An exposed β-strand edge poses a double chemical problem: its backbone needs hydrogen-bond partners, while the nonpolar side chains beside it need cover that also suits their charged neighbors. The target here, a bacterial transport-associated OB domain (type 1), offered such an edge next to a short helix. All structures and effects below were computed, with a prediction rather than an assay deciding each outcome.

Target sequence: MRISDPNKLVGKIMKVNPGQDMTEVIIDVGDQAVTATITTGAAHAMNLHNGDEVFAMFNSTSVSLIKDTKEPRRDYGF

Starting minibinder, 72 residues: SIHVMMGYDEEHDFMLVIKKEGDYLRAYLSYEDGRDEEAIYKDGEFLNADKISPEDLEVVKNYVLSFIEVIN

At the start, the binder's first strand paired with the target backbone at Phe55, Met57 and Asn59. Its other strands covered the target from Thr37 to Met46, and its helix lay over target Phe55 and Met57.

Step 1. Relative to the starting design, D9H+E11L was predicted to disfavor complex formation. Binder Asp9, on the first strand, had hydrogen-bonded to target Asn59, while loop residue Glu11 had no stable partner. The variant could not be placed reliably, so loss of that bond was only a possible cause.

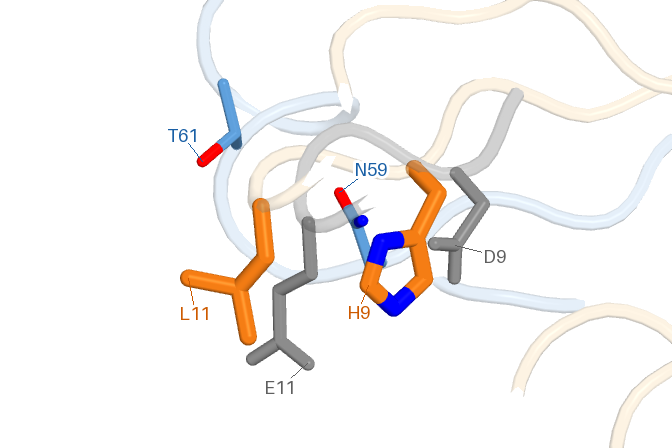
D9H+E11L near target Asn59 and Thr61, with old side chains gray, new ones orange and target residues blue. Dashes in these pictures mark polar contacts in a single prediction; the text counts only contacts that most of the models share.

Step 2. For Y8N, the computed verdict was an impaired binder. Binder Tyr8 had paired through its backbone with target Met57 and Asn59. No dependable complex emerged, but asparagine favors β-structure less than tyrosine and may have loosened the pairing.

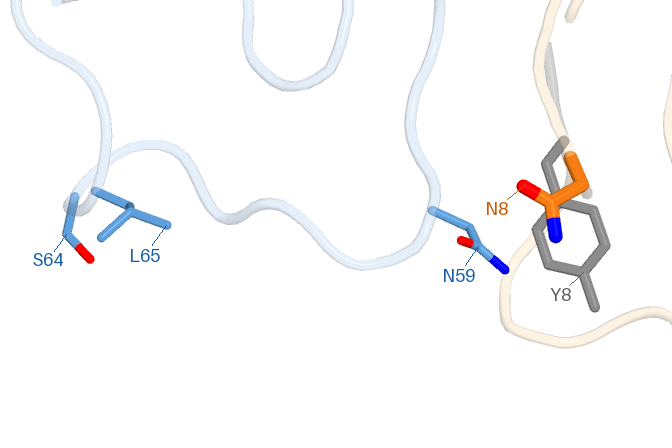
Y8N with target Asn59, Ser64 and Leu65.

Step 3. What H3N+M6I produced was tighter predicted binding, and both substitutions were kept. Binder loop position 3 only grazed target Glu53 before and after. Ile6 retained the backbone bonds to target Phe55 and Met57 but gave up methionine's packing against target Val25 and Ile38. A β-branched residue may have steadied the strand, although neither substitution was tested alone.

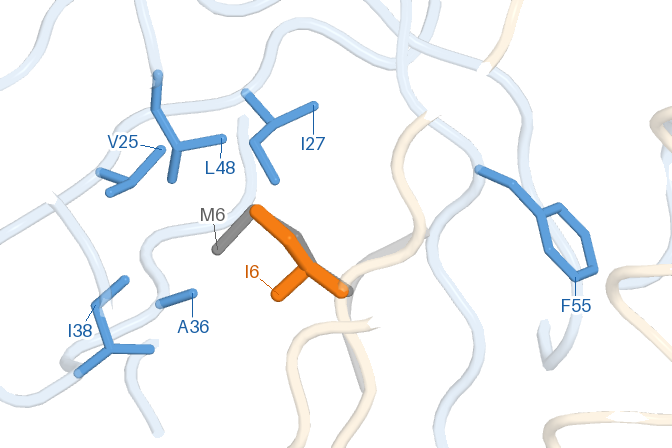
M6I among target Val25, Ile38, Leu48 and Phe55.

Step 4. The binding outlook for Y8H+F67R was computed as strongly negative. Binder Tyr8 had by then been resting against target Phe58 and Phe78, and helix residue Phe67 against target Phe55. Making both aromatic contacts more polar plausibly cost hydrophobic burial, but there was no trustworthy structure to check.

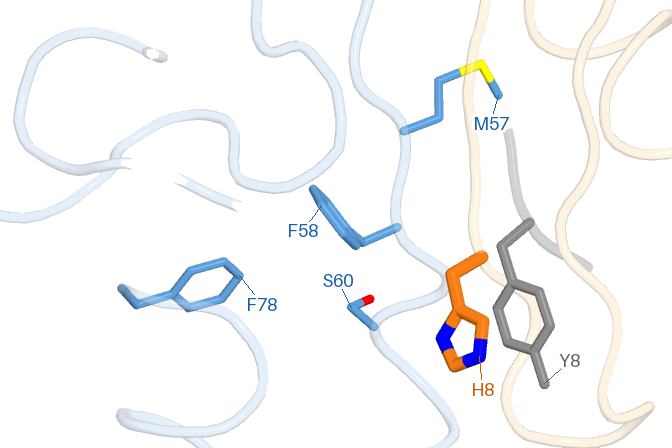
Y8H with target Met57, Phe58 and Phe78.

Step 5. M15Q was modelled as a roughly affinity-neutral change and was not kept. On the binder's second strand, Gln15 stayed against target Ile38 and traded contact with target Ala36 for hydrogen bonds to the backbone of Thr37 and Thr39. Binder Asp9 and Asp36 lost their hydrogen bonds, perhaps cancelling the gain.

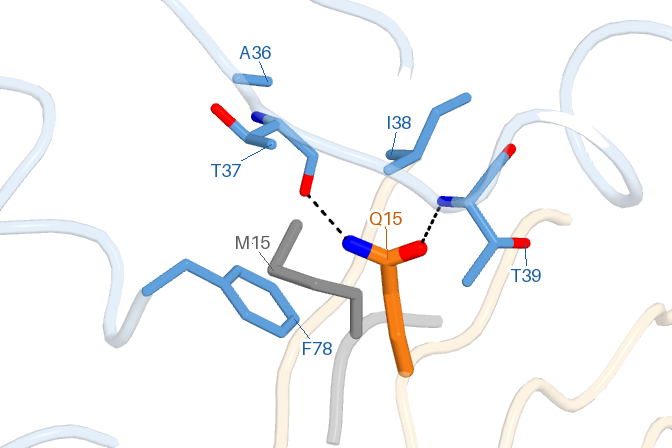
M15Q beside target Ala36, Thr37, Ile38 and Thr39.

Step 6. For predicted binding, I6V+F67Y was very harmful. Valine shortened binder residue 6 in the paired strand, and tyrosine added a hydroxyl to the ring that had met target Phe55. Either could have spoiled a nonpolar fit, and the complex was too uncertain to tell which.

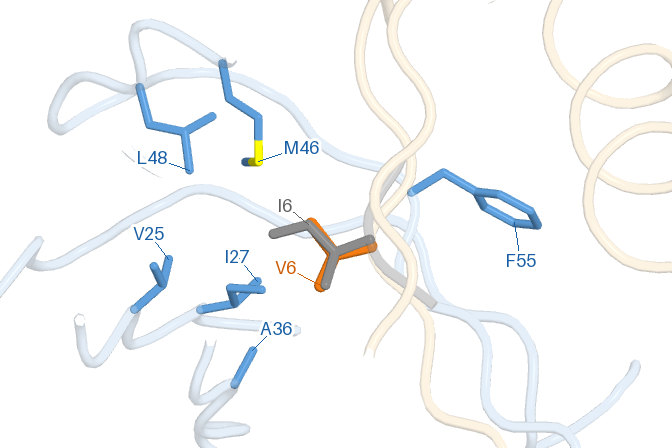
I6V among target Val25, Ile27, Leu48 and Phe55.

Step 7. Relative to the best design so far, M5L+S66E was predicted to favor complex formation, and it was carried forward. Binder Leu5 covered target Phe55 and Met57 as methionine had. On the helix, Glu66 kept serine's contact with target Met57, reached Phe55 and formed a salt bridge with target Lys8. The binder's first three residues also gained hydrogen bonds to target Glu53. The charge pair was an appealing explanation, but it was not isolated.

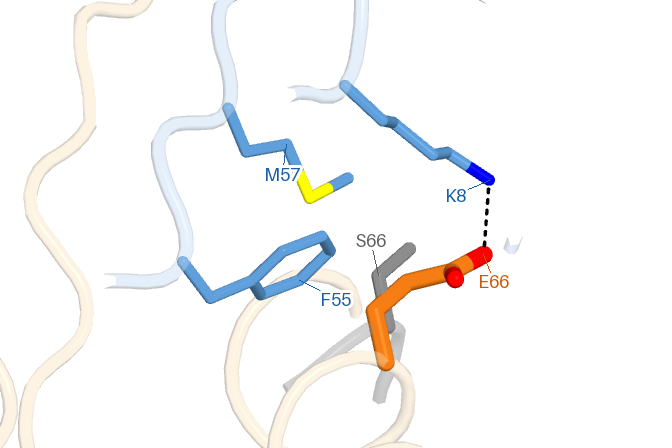
S66E with target Lys8, Phe55 and Met57.

Step 8. For S1T+L5E, the computed verdict was a severely impaired binder, with no reliable bound arrangement. Binder Ser1 had made a backbone hydrogen bond with target Glu53, which threonine could in principle keep. Replacing Leu5 with a carboxylate beside target Phe55 and Met57 seemed costlier, though that was only an inference.

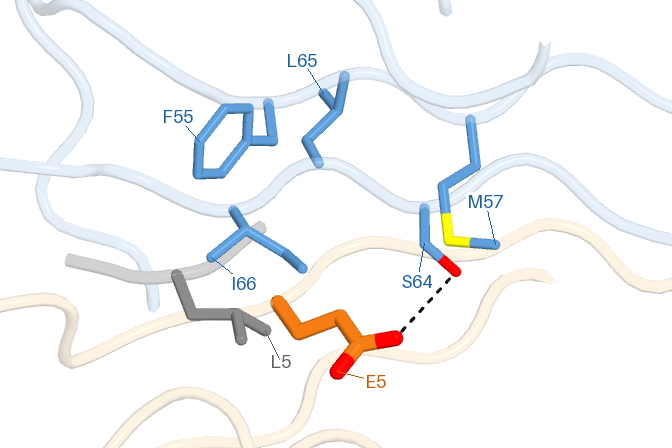
L5E near target Phe55, Met57 and Ile66.

Step 9. What L5M+I6M produced was much weaker predicted binding. Binder Met5 touched the same residues as leucine, and Met6 reached target Val25, Ile38 and Leu48 in place of Val54. However, binder Ile2 and Asn3 lost their backbone bonds to target Glu53. The restored, flexible methionines may have bought wider packing at the expense of strand pairing.

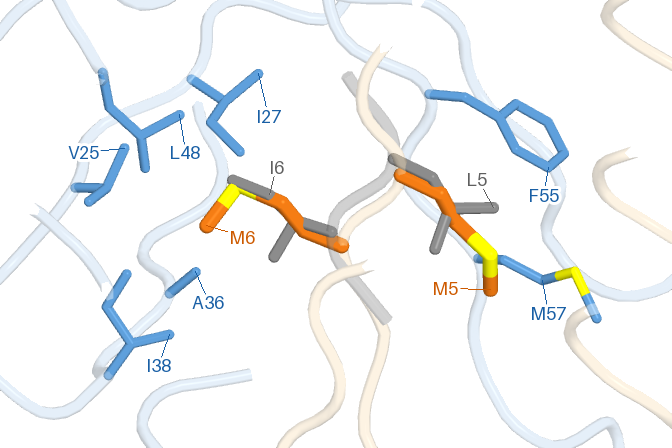
L5M+I6M with target Val25, Ile38, Leu48, Phe55 and Met57.

Step 10. The predicted binding outlook for I2P was about neutral, and it was set aside. In the binder's N-terminal loop, proline kept the contacts with target Val10 and Glu53 and added Phe55, but lost a backbone bond to Glu53, apparently an even trade.

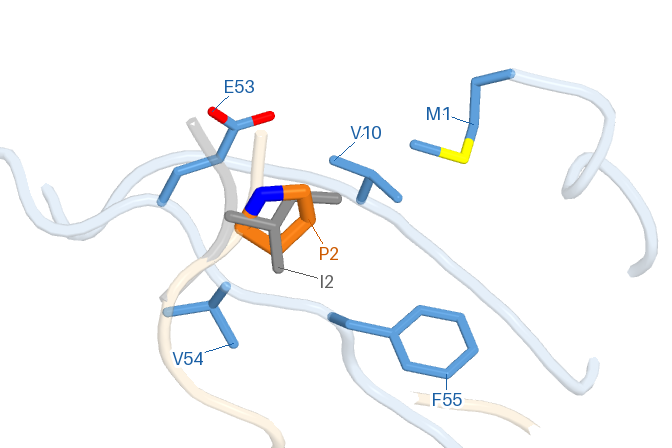
I2P beside target Val10, Glu53 and Phe55.

Step 11. D36E was modelled as an affinity-enhancing change and was retained. On the binder's fourth strand, Asp36 had been only brushing target Thr39 since step 7. Glu36 hydrogen-bonded to it and lay against it, suggesting that an extra methylene gave the same charge the reach it needed.

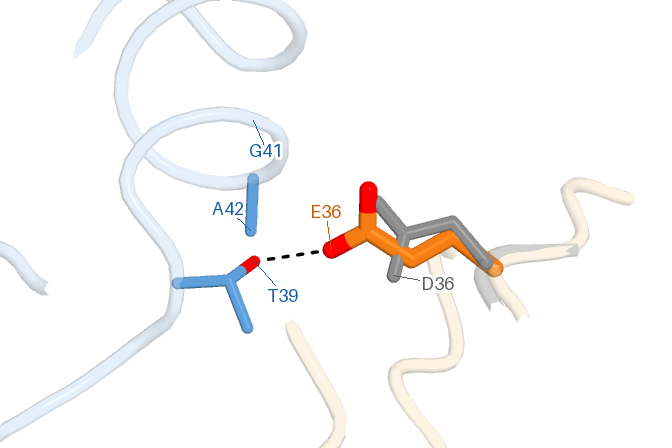
D36E with target Thr39, Gly41 and Ala42.

Step 12. For predicted binding, I2P+G7A was beneficial, and both entered the best design so far. Binder Pro2 exchanged target Val10 for Phe55, and Asn3 gained hydrogen bonds to target Asp52 and the Glu53 backbone. Ala7, like glycine, hardly met target Met57, but it may have stiffened the first strand. Proline alone had been neutral, which hinted at a role for alanine, although that comparison predated D36E.

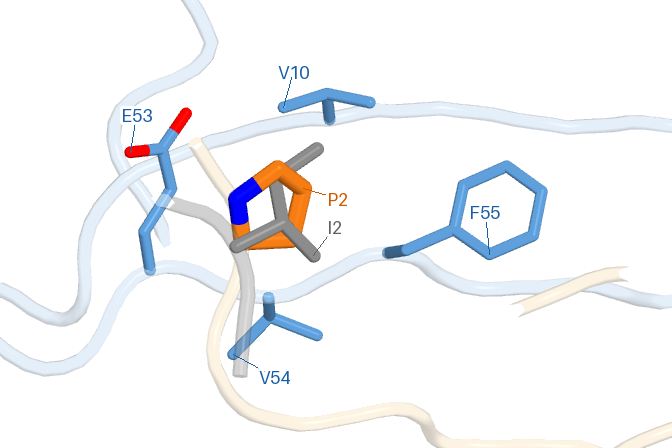
I2P with target Val10, Glu53, Val54 and Phe55.

Step 13. Relative to the best design so far, E36Y+E66D was predicted to disfavor complex formation strongly. Binder Tyr36 lost the hydrogen bond to target Thr39, while the shorter Asp66 stayed on target Met57 but no longer bridged to Lys8. Both sites seemed to suit a carboxylate at glutamate's length, though their shares of the loss were unknown.

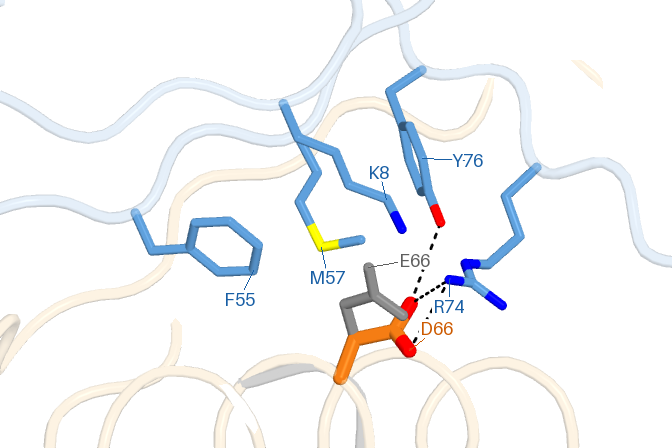
E66D near target Lys8, Phe55 and Met57, with the old binder overlaid on the new pose.

Step 14. For P2K, the computed verdict was a greatly impaired binder. Proline had nestled against target Glu53 and Phe55, whereas lysine only skimmed Glu53 and formed no salt bridge despite its opposite charge. Binder Asn3 also let go of target Asp52. The N-terminal segment may have loosened, and new backbone bonds to target Asn59 did not compensate.

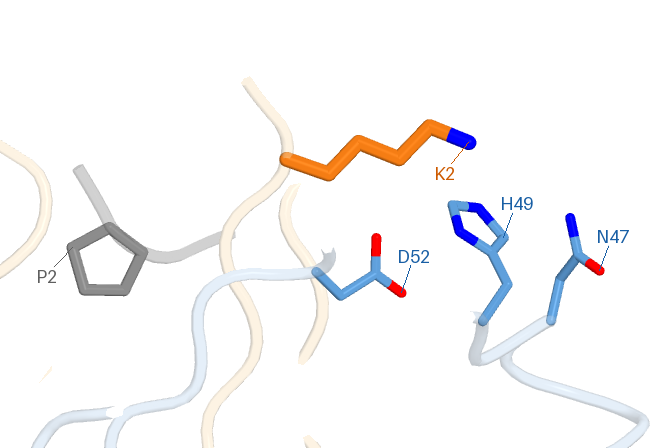
P2K with target Asn47, His49 and Asp52, the old binder overlaid on the new pose.

Step 15. What Y28Q produced was weaker predicted binding. From the binder's third strand, Tyr28 had spread across Gly41, Ala42, Ala45 and Met46 of the target helix. Glutamine reached only Ala42 and Met46. A broad ring probably suited this patch of mostly small side chains better than a narrow, polar amide.

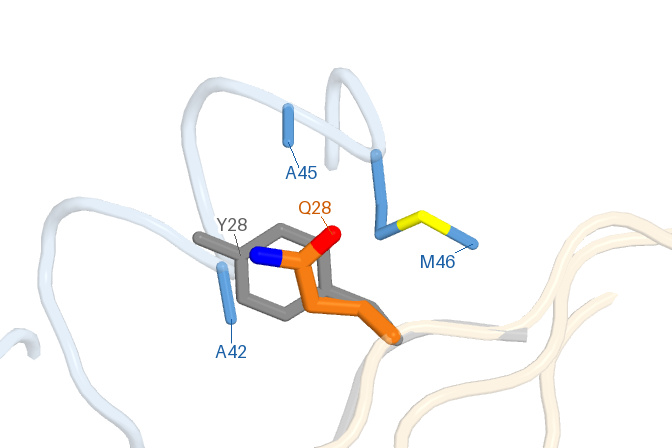
Y28Q against target Ala42, Ala45 and Met46, the old binder overlaid on the new pose.

Step 16. The binding outlook for S1H+K19H was computed as strongly negative. Binder His1 preserved the backbone bond with target Glu53. On the second strand, Lys19 had hydrogen-bonded to the backbone of target Met46 and Asn47 and formed a salt bridge with Asp52, but His19 scarcely reached Met46. Shorter and mostly uncharged, histidine was the likelier cause, though it was not tested alone.

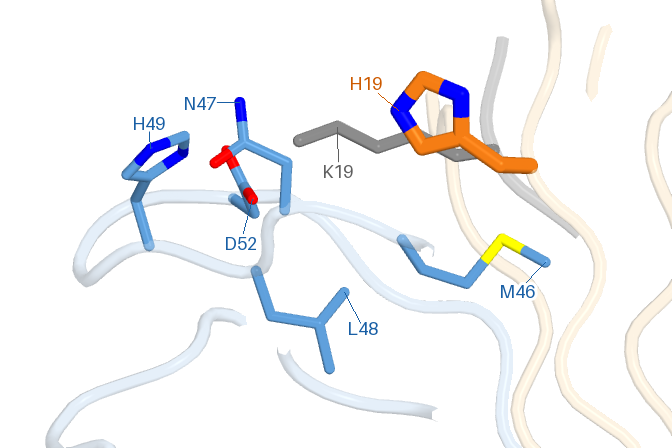
K19H near target Met46, Asn47 and Asp52.

Step 17. V17Y+Y63A was modelled as a sharply affinity-reducing change. On the binder's second strand, Tyr17 kept valine's contacts with target Ile38 and Met46 and added a hydrogen bond to the Thr37 backbone. On the helix, Ala63 largely withdrew from target Met57, and binder Asn3 lost hydrogen bonds as well. Lost cover, added bulk within the interface, or both could have been responsible.

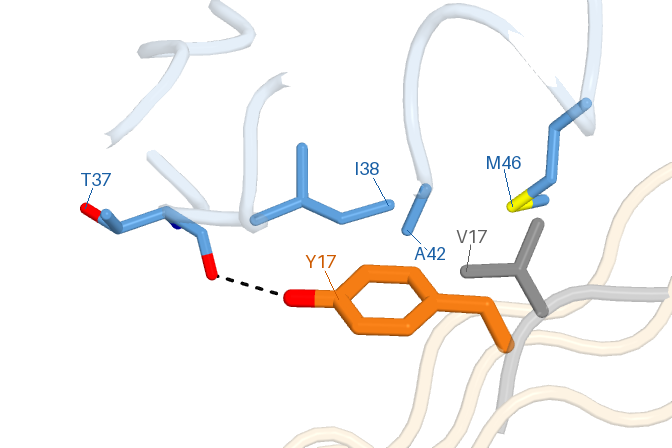
V17Y with target Thr37, Ile38 and Met46.

Step 18. For predicted binding, I6L+Y28M was harmful. Binder Leu6 kept its backbone pairing and its contact with target Val54 but lost Ile38. Met28 held target Ala42 and Ala45 while giving up Gly41 and Met46. Both replacements were hydrophobic, so shape appeared to matter at one or both positions.

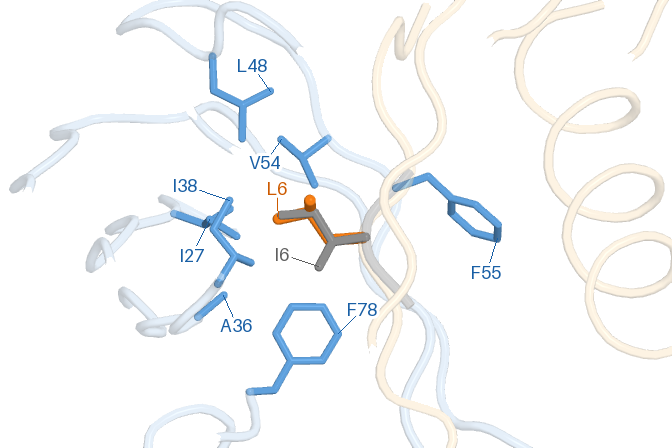
I6L among target Ile38, Leu48, Val54 and Phe55.

Step 19. Relative to the best design so far, K19N+E36Q was predicted to make complex formation much less favorable. Binder Asn19 still engaged target Met46 but lost Asn47 and the Asp52 salt bridge, and Gln36 no longer hydrogen-bonded to target Thr39. Neutral amides seemed poor stand-ins for the charged groups, although the two effects were not separated.

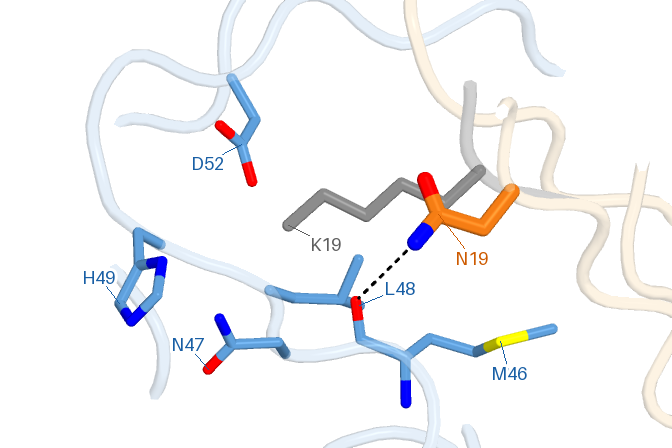
K19N beside target Met46, Asn47 and Asp52.

The best design overall came from step 12 and carried I2P+H3N+M5L+M6I+G7A+D36E+S66E. It was predicted to bind far better than the start, with a confidently modelled interface.

Final sequence: SPNVLIAYDEEHDFMLVIKKEGDYLRAYLSYEDGREEEAIYKDGEFLNADKISPEDLEVVKNYVLEFIEVIN

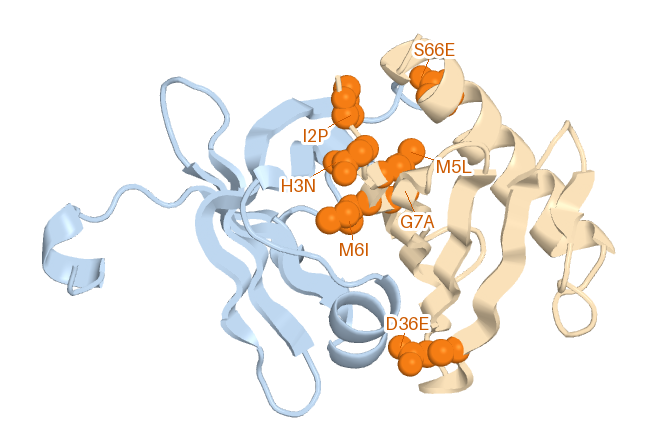
The whole final complex, with the target pale blue, the binder pale orange and side chains that differ from the start as orange spheres.

The predictions favored a binder whose residues 3 to 8 paired with the target backbone from Glu53 to Met57. The preferred strand had nonpolar Leu5 over target Phe55, β-branched Ile6 against target Ile38 and Val54, then Ala7 and aromatic Tyr8, with Pro2 and Asn3 leading into it. Around it, binder Val17 and the broad ring of Tyr28 covered target Ile38 and the adjoining helix, while binder Tyr63, Phe67 and Val70 covered target Met57 and Phe55. Long charged side chains suited the polar partners: binder Lys19 for target Asp52 and the Met46 and Asn47 backbone, Glu36 for target Thr39, and Glu66 for target Lys8.

The predictions argued against lysine at binder position 2 and amides in place of the rings at 8 and 28. Less certainly, because the substitutions came in pairs, they also disfavored charges at 5 or 67, other hydrophobic shapes at 6, added bulk at 17, truncation at 63, and shorter or uncharged residues at 19, 36 and 66.